The target is the acetolactate synthase 2 small subunit from Pasteurellaceae.

Target sequence: MTQTEMTIVANHRPEVLERILRVVRHRGFSVTRMKMLLENEKVWLDLTVIGERDVCRLVNQVAKLFDVVDVTCESCE

Starting antibody Fv, each chain numbered sequentially: VH: QVQLVQSGAEVKKPGSSVKVSCKASGGNFEYHWMSWVRQAPGQGLEYLGEVLANNGNTNYNKKFKGRVTITADKSTSTAYMELSSLRSEDTAVYYCARGPARFTSPEVTMNYWGQGTMVTVSS VL: DVVMTQSPLSLPVTLGQPASISCRSSQSLLDDKGINQLNWFQQRPGQSPRRLIYKASNRASGVPDRFSGSGSGTDFTLKISRVEAEDVGVYYCMQGLHLPATFGQGTKLEIK

Predicted structure:
Amino acid sequence: MTQTEMTIVANHRPEVLERILRVVRHRGFSVTRMKMLLENEKVWLDLTVIGERDVCRLVNQVAKLFDVVDVTCESCE
Amino acid sequence: QVQLVQSGAEVKKPGSSVKVSCKASGGNFEYHWMSWVRQAPGQGLEYLGEVLANNGNTNYNKKFKGRVTITADKSTSTAYMELSSLRSEDTAVYYCARGPARFTSPEVTMNYWGQGTMVTVSS
Amino acid sequence: DVVMTQSPLSLPVTLGQPASISCRSSQSLLDDKGINQLNWFQQRPGQSPRRLIYKASNRASGVPDRFSGSGSGTDFTLKISRVEAEDVGVYYCMQGLHLPATFGQGTKLEIK
Repeated sequence: MTQTEMTIVANHRPEVLERILRVVRHRGFSVTRMKMLLENEKVWLDLTVIGERDVCRLVNQVAKLFDVVDVTCESCE
Repeated sequence: QVQLVQSGAEVKKPGSSVKVSCKASGGNFEYHWMSWVRQAPGQGLEYLGEVLANNGNTNYNKKFKGRVTITADKSTSTAYMELSSLRSEDTAVYYCARGPARFTSPEVTMNYWGQGTMVTVSS
Repeated sequence: DVVMTQSPLSLPVTLGQPASISCRSSQSLLDDKGINQLNWFQQRPGQSPRRLIYKASNRASGVPDRFSGSGSGTDFTLKISRVEAEDVGVYYCMQGLHLPATFGQGTKLEIK
């Protein structure tokens, strides 16, 4: 099972973390590690996920969320 | 695609300062660390430090402490490296390189590189 | 500072033959997630460095599959399965886990 790391920058809204995690679950991935920091009115989220599907589709779906400003994933560049 | 375009070559006298610019396009400048690396003629690569444009935070190689200042202007998507009290040993090609997105990431990465700026220090 | 030691420093290779470059670090490069944070870069003559391998074994985008990385902890290897003329240049390992980031001395690959 391959671990994939991504860094997400999002606007600080009450629901944004839950929306991100819902997309992760919906795409069939599990979070194995998560770090979150609120800084400069942005949520900075470092996720490690595992799953059997194409993680780059997950990254694309997270990037489409209204409050998500940036998503970085090296394996999807 | 991320592109990094650096300012042109410079010739400097010992004791002066140089400021090299690195303009980023094609990506999110504000949220990624920008590193600076130099390479003296015929020599290897040497890390100088880095900046995060989002908040201006820096990390410096202690070898250059007091002589190097690294800054960023997020309105122009441009990072700067200024090296003062120049000596002949500072003659090198200076590169900018884009690193990781900010947040708890302790590691320096260098995914995209500028074309390099030759700085020659001679009397 | 973490010392990165490459060998060999000069690597003449016959076209079409394999090449192997070793990199040792003075400290472990295994991070708190169990990931080896070792990078390999290629610098062709007259060009900027280009990242080949990240996290010890992952090829960067656009890097041919004849390049592979392996190793763990303090010992790492870059392999080229069949050297081509375009592979001429200097290869560097780098760690960015323990600031300041440090590079190996470089390995100059030449076609003999």

All structures and binding effects described here are computed, not measured.

## Round 1: heavy N54F

Q: What's the verdict on heavy N54F, in CDR-H2?

A: Very favourable: predicted binding improves greatly. The asparagine only grazes target N40 and W44, whereas phenylalanine packs against target E39, N40, K42 and W44. Its ring probably covers a surface that the small amide leaves open. Heavy Y31, L52 and P100 also gain packing against target D70, W44 and E74, respectively. This variant becomes the current lead.

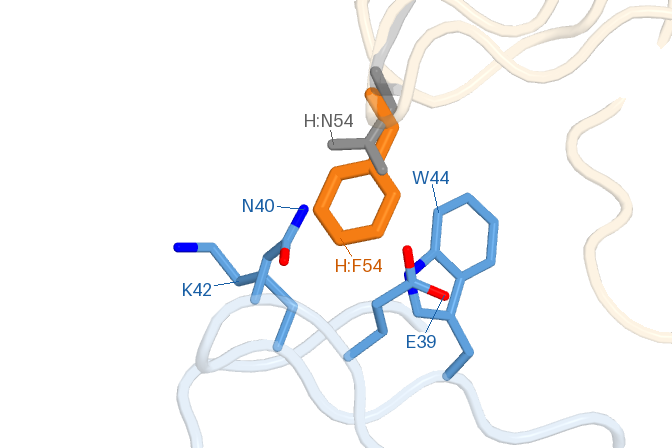
Heavy N54F, with the old side chain gray, the new one orange, and target E39, N40, K42 and W44 blue. Here and below, any dashes link polar atoms that lie close in one sampled model; only those that persist from model to model count as bonds in the text.

## Round 2: light K33E

Q: What is the predicted binding consequence of light K33E, in CDR-L1?

A: Decline. Lysine lies against target E5 and R33, forming a salt bridge with E5. Glutamate pairs with target R33 and K35 instead, but brings a negative charge close to E5. Light K55 also loses a salt bridge to target E74, and heavy L52 and P100 lose packing. The repulsion and these losses may outweigh the new pairings. The lead keeps lysine.

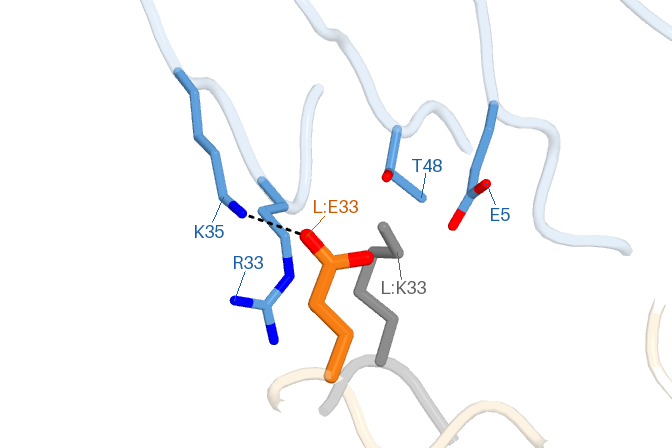
Light K33E beside target E5, R33, K35 and T48.

## Round 3: heavy P100R

Q: Does heavy P100R, in CDR-H3, hurt binding?

A: No, predicted binding is essentially unchanged. Proline rests against target T72 and E74, while arginine hydrogen-bonds to target T7, and heavy N111 gains a hydrogen bond to target E74. Trading packing for polar contacts appears to come out even, and the mutation is not kept.

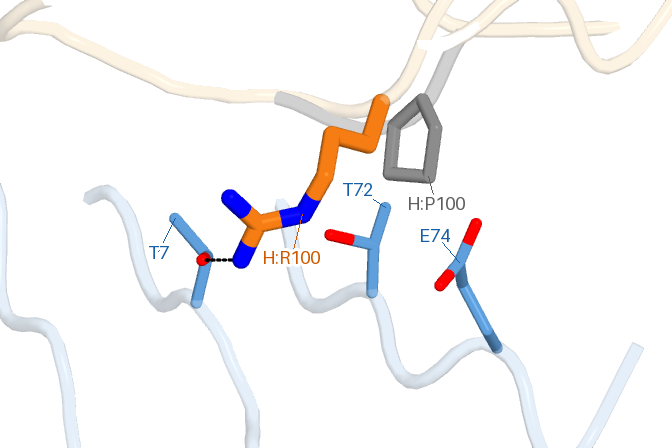
Heavy P100R with target T7, T72 and E74.

## Round 4: light I35Y

Q: Does light I35Y, in CDR-L1, improve binding to the target?

A: Yes, predicted binding is stronger. Isoleucine hardly reaches target E5, but tyrosine packs against and hydrogen-bonds to both Q3 and E5 on that strand. A longer side chain with a hydroxyl tip seems to suit this polar surface. Heavy T104 gains packing against target K35, although heavy P100 leaves target E74 and light K33 and K55 lose their salt bridges to target E5. The current lead now carries heavy N54F and light I35Y.

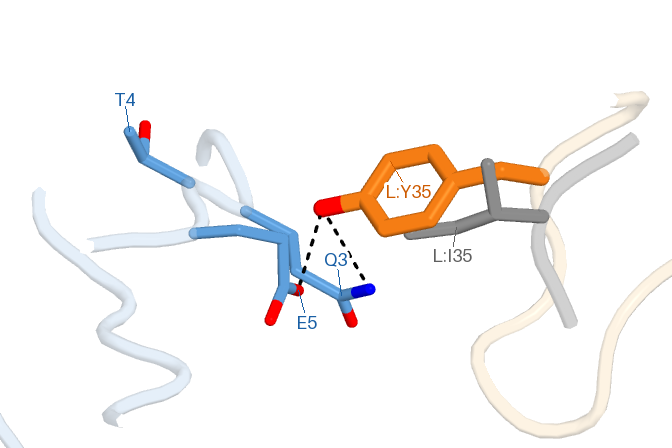
Light I35Y beside target Q3, T4 and E5.

## Round 5: heavy T104S

Q: What's the verdict on heavy T104S, in CDR-H3?

A: Neutral. Modelled binding stays about the same. Threonine packs against target K35 and L37 and hydrogen-bonds to target D46. Serine, lacking the methyl group, only brushes K35 and L37, which suggests that the threonine's contacts contribute little. The lead is unchanged.

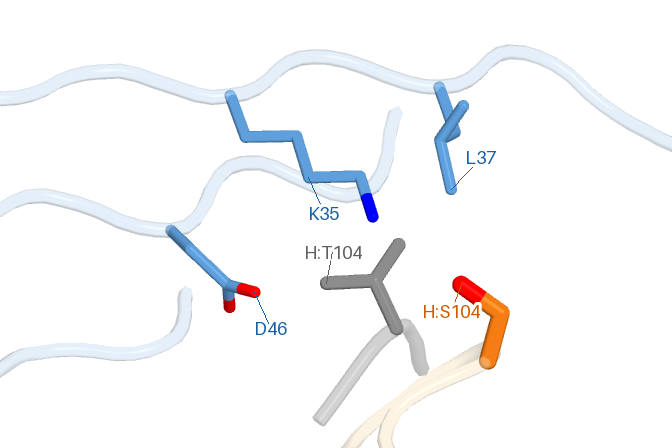
Heavy T104S with target K35, L37 and D46.

## Round 6: heavy F54T

Q: In a word or two, what is the predicted binding consequence of heavy F54T?

A: Steep decline. Phenylalanine spans target E39, N40, K42 and W44, while threonine holds only N40. Light K33 and K55 regain salt bridges to target E5 as light Y35 loses its hydrogen bond there. Both threonine and asparagine fare much worse than phenylalanine, so this CDR-H2 position probably needs a broad nonpolar face. Phenylalanine stays.

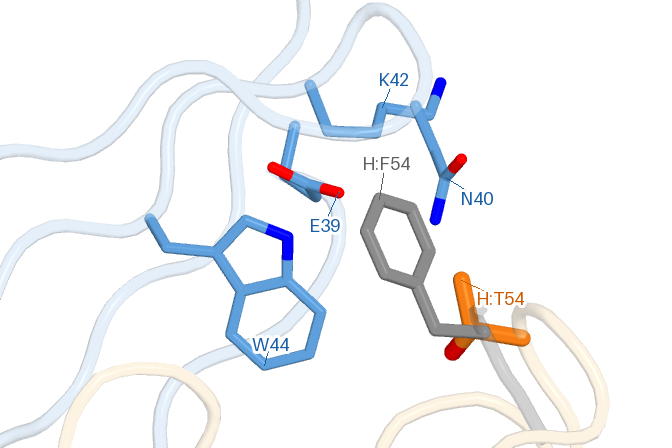
Heavy F54T beside target E39, N40, K42 and W44.

## Round 7: light K33S

Q: Does light K33S hurt binding?

A: Yes, it is predicted to. In the current lead, this CDR-L1 lysine lies along target R33 and makes a backbone hydrogen bond with target Q3. Serine instead hydrogen-bonds to target R33. Light Y35 loses its packing against target Q3 and its hydrogen bond to E5, and light K55 switches its salt bridge from target E74 to E5. Lysine may help seat its neighbours, and the lead retains it.

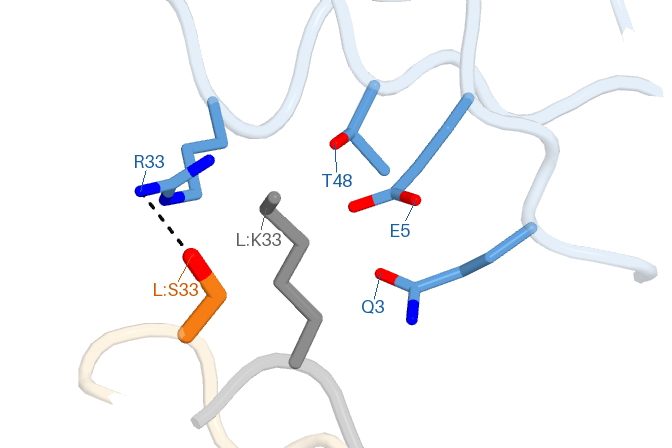
Light K33S with target Q3, E5, R33 and T48.

## Round 8: heavy R102W

Q: Does heavy R102W, in CDR-H3, improve binding?

A: No, it makes predicted binding worse. Arginine only skims target T7 and W44, while tryptophan presses against target T7, K35, W44, L45 and D46, and light K33 and K55 gain salt bridges. However, heavy A101 loses its backbone hydrogen bond to target T7, heavy T104 comes off target K35, and light Y35 stops packing against target Q3. The bulky indole may win its contacts by disturbing the surrounding fit. Arginine stays.

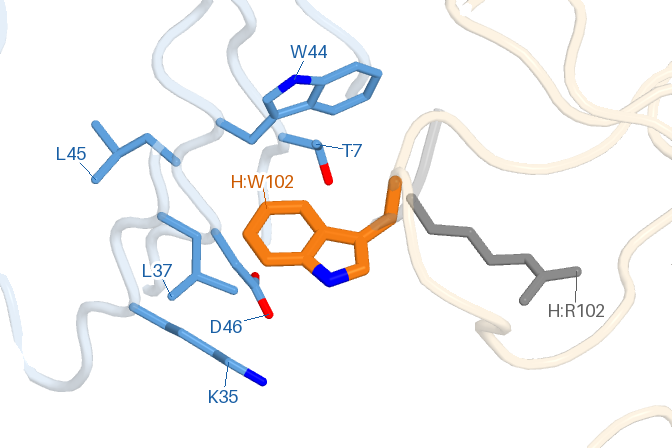
Heavy R102W among target T7, K35, L37, W44, L45 and D46.

## Round 9: light S61G

Q: What's the verdict on light S61G, in CDR-L2?

A: Neutral, with little change in computed binding. Serine and glycine both make only glancing contact with target E77, so there is probably little to lose by removing the side chain. Light K33 regains its salt bridge to target E5 without evident benefit. The lead stands.

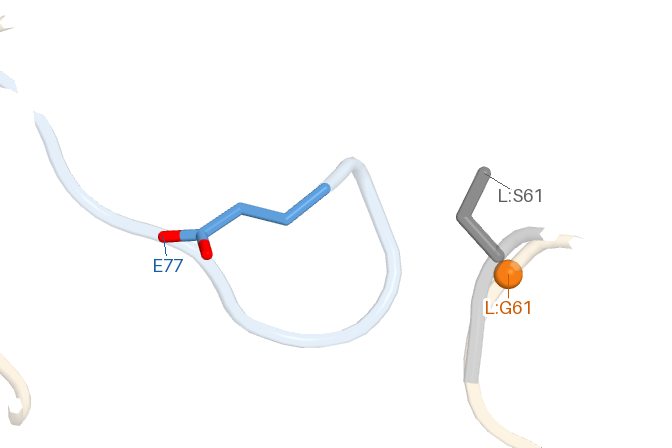
Light S61G near target E77.

## Round 10: heavy T104N

Q: What is the predicted binding consequence of heavy T104N?

A: Negligible. Asparagine gives up threonine's contacts with target K35, L37 and D46 and finds no lasting partner. Elsewhere, heavy P100 packs against target E74 and light K33 pairs with target E5. The threonine again looks dispensable, though it remains in the lead.

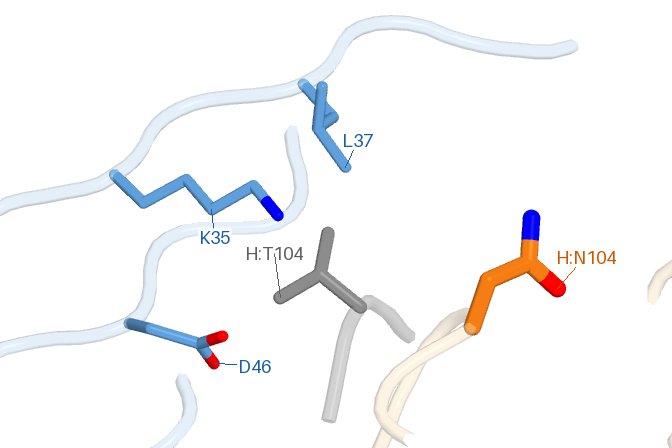
Heavy T104N with target K35, L37 and D46.

## Round 11: heavy S105A

Q: Does heavy S105A, in CDR-H3, hurt binding?

A: No, modelled binding is essentially unchanged. Serine just reaches target D46, and alanine has no consistent contact. Heavy T104 also loses its packing against target K35. The serine hydroxyl seems to matter little, and the mutation is not carried forward.

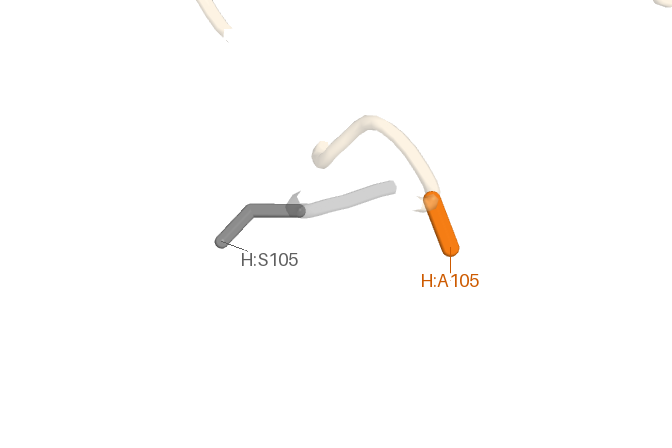
Heavy S105A, with the old binder laid onto the new pose and no target residue close enough to draw.

## Round 12: heavy N111K

Q: Does heavy N111K, in CDR-H3, improve binding?

A: No, the prediction is roughly neutral. Lysine replaces asparagine's hydrogen bond to target E77 with packing and a salt bridge, but light K55 loses its salt bridge to target E74. The gain and loss along this acidic stretch may cancel. The lead keeps asparagine.

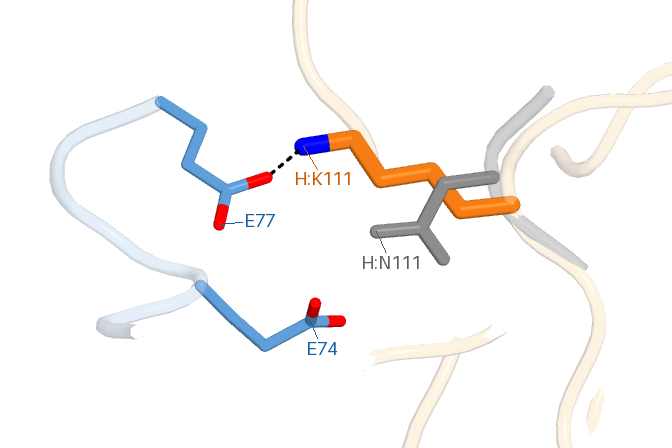
Heavy N111K beside target E74 and E77.

## Round 13: heavy Y31R

Q: What's the verdict on heavy Y31R, in CDR-H1?

A: Very unfavourable, with much weaker predicted binding. Tyrosine nestles against target V9, W44, V69 and D70. With arginine, the complex cannot be modelled reliably, so its contacts are unknown. A flexible, charged side chain is plausibly a poor substitute for a ring on this largely hydrophobic patch. Tyrosine stays.

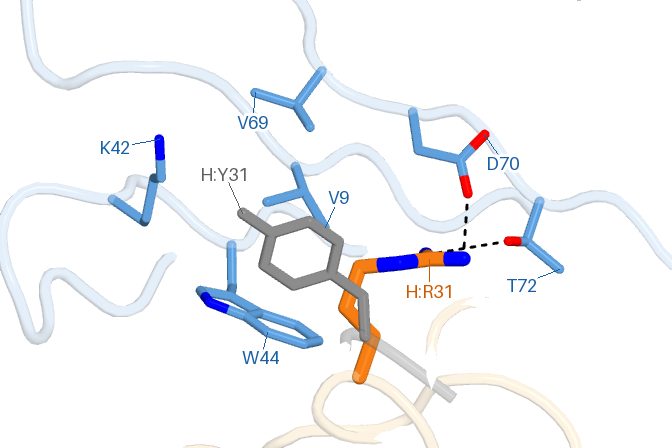
Heavy Y31R with target V9, K42, W44, V69, D70 and T72.

## Round 14: heavy A53S

Q: What is the expected binding consequence of heavy A53S, in CDR-H2?

A: Negligible. Although this position adjoins heavy F54, neither alanine nor serine keeps contact with the target, so the added hydroxyl presumably has nothing to offer the interface. The lead is unchanged.

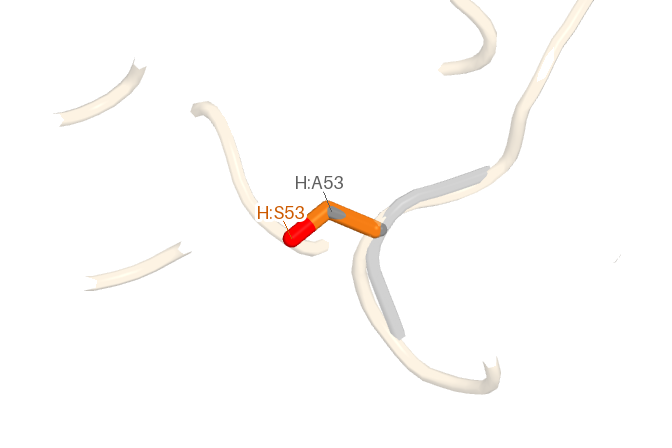
Heavy A53S, with no target residue near enough to be shown.

## Round 15: light S61N

Q: Does light S61N hurt binding?

A: No, computed binding holds about level. Asparagine packs against target E77, which serine only grazes, and heavy P100 gains packing against target T72 and E74. E77 ends the target chain and may be too mobile to reward closer contact. Serine remains in the lead.

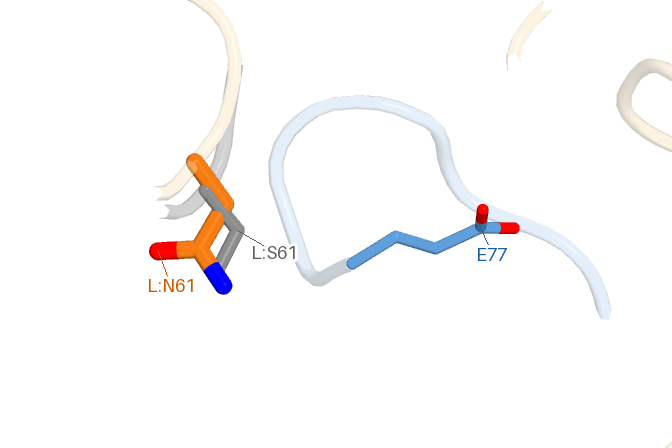
Light S61N beside target E77.

## Round 16: heavy T104D

Q: Does heavy T104D improve binding?

A: No, it is predicted to be roughly neutral. Aspartate exchanges threonine's packing and hydrogen bond for a salt bridge with target K35, and light K33 pairs with target E5. Surface salt bridges often barely repay the cost of shedding water, which may apply here. The lead keeps threonine.

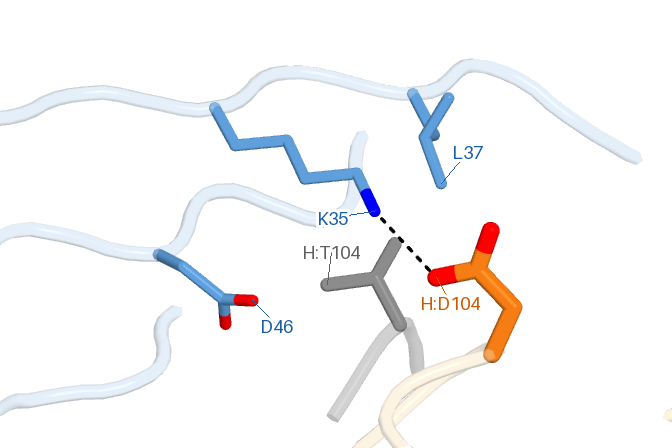
Heavy T104D with target K35, L37 and D46.

## Round 17: heavy F103L

Q: What's the verdict on heavy F103L, in CDR-H3?

A: Favourable: predicted binding improves. Leucine packs against target L37, E39 and W44, just as phenylalanine does. Heavy A101 gains packing against target T72, while heavy H32 loses a hydrogen bond to target D70 and heavy T104 comes off target K35. These contacts do not clearly explain the gain, though the smaller side chain may fit more easily. This variant becomes the current lead.

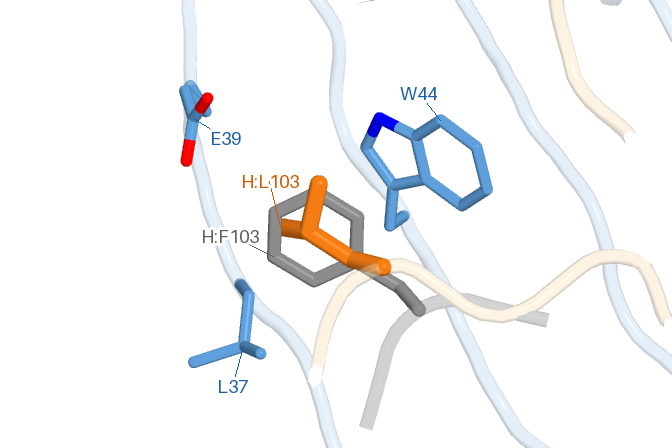
Heavy F103L beside target L37, E39 and W44.

## What the target wants

The best design of the series combines heavy N54F, light I35Y and heavy F103L. It is predicted to bind far better than the start, and its interface is modelled with confidence.

Final sequences: VH: QVQLVQSGAEVKKPGSSVKVSCKASGGNFEYHWMSWVRQAPGQGLEYLGEVLAFNGNTNYNKKFKGRVTITADKSTSTAYMELSSLRSEDTAVYYCARGPARLTSPEVTMNYWGQGTMVTVSS VL: DVVMTQSPLSLPVTLGQPASISCRSSQSLLDDKGYNQLNWFQQRPGQSPRRLIYKASNRASGVPDRFSGSGSGTDFTLKISRVEAEDVGVYYCMQGLHLPATFGQGTKLEIK

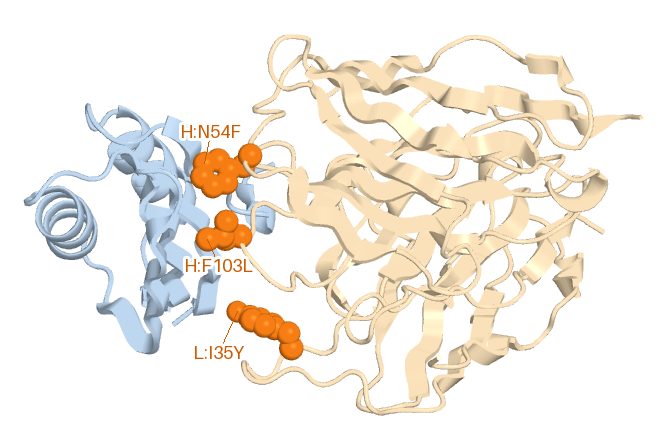
The whole final complex, with the target pale blue, the binder pale orange and the side chains that differ from the start as orange spheres.

The predictions chiefly favour nonpolar packing around target W44. Aromatic rings do best at heavy 31, against target V9 and V69, and at heavy 54, against target E39, N40 and K42. At heavy 103, beside target L37, leucine is preferred to phenylalanine. On the light chain, they favour tyrosine at 35, which combines packing with hydrogen bonds to target Q3 and E5, and lysine at 33, alongside target R33.

Polar contacts complete the modelled interface. Heavy R102 pairs with target D46, light D32 with target R33, and light R51 and K55 with target E74. Heavy N28, H32, N55, A101 and Y112 supply hydrogen bonds. Of these positions only heavy 102 is varied, so the importance of the others is untested.

The predictions argue against small polar residues at heavy 54, arginine at heavy 31, tryptophan at heavy 102, and glutamate or serine at light 33. They are largely indifferent to the mutations tried at heavy 53, 100, 104, 105 and 111 and light 61, where even an added salt bridge or closer packing brings no clear predicted gain.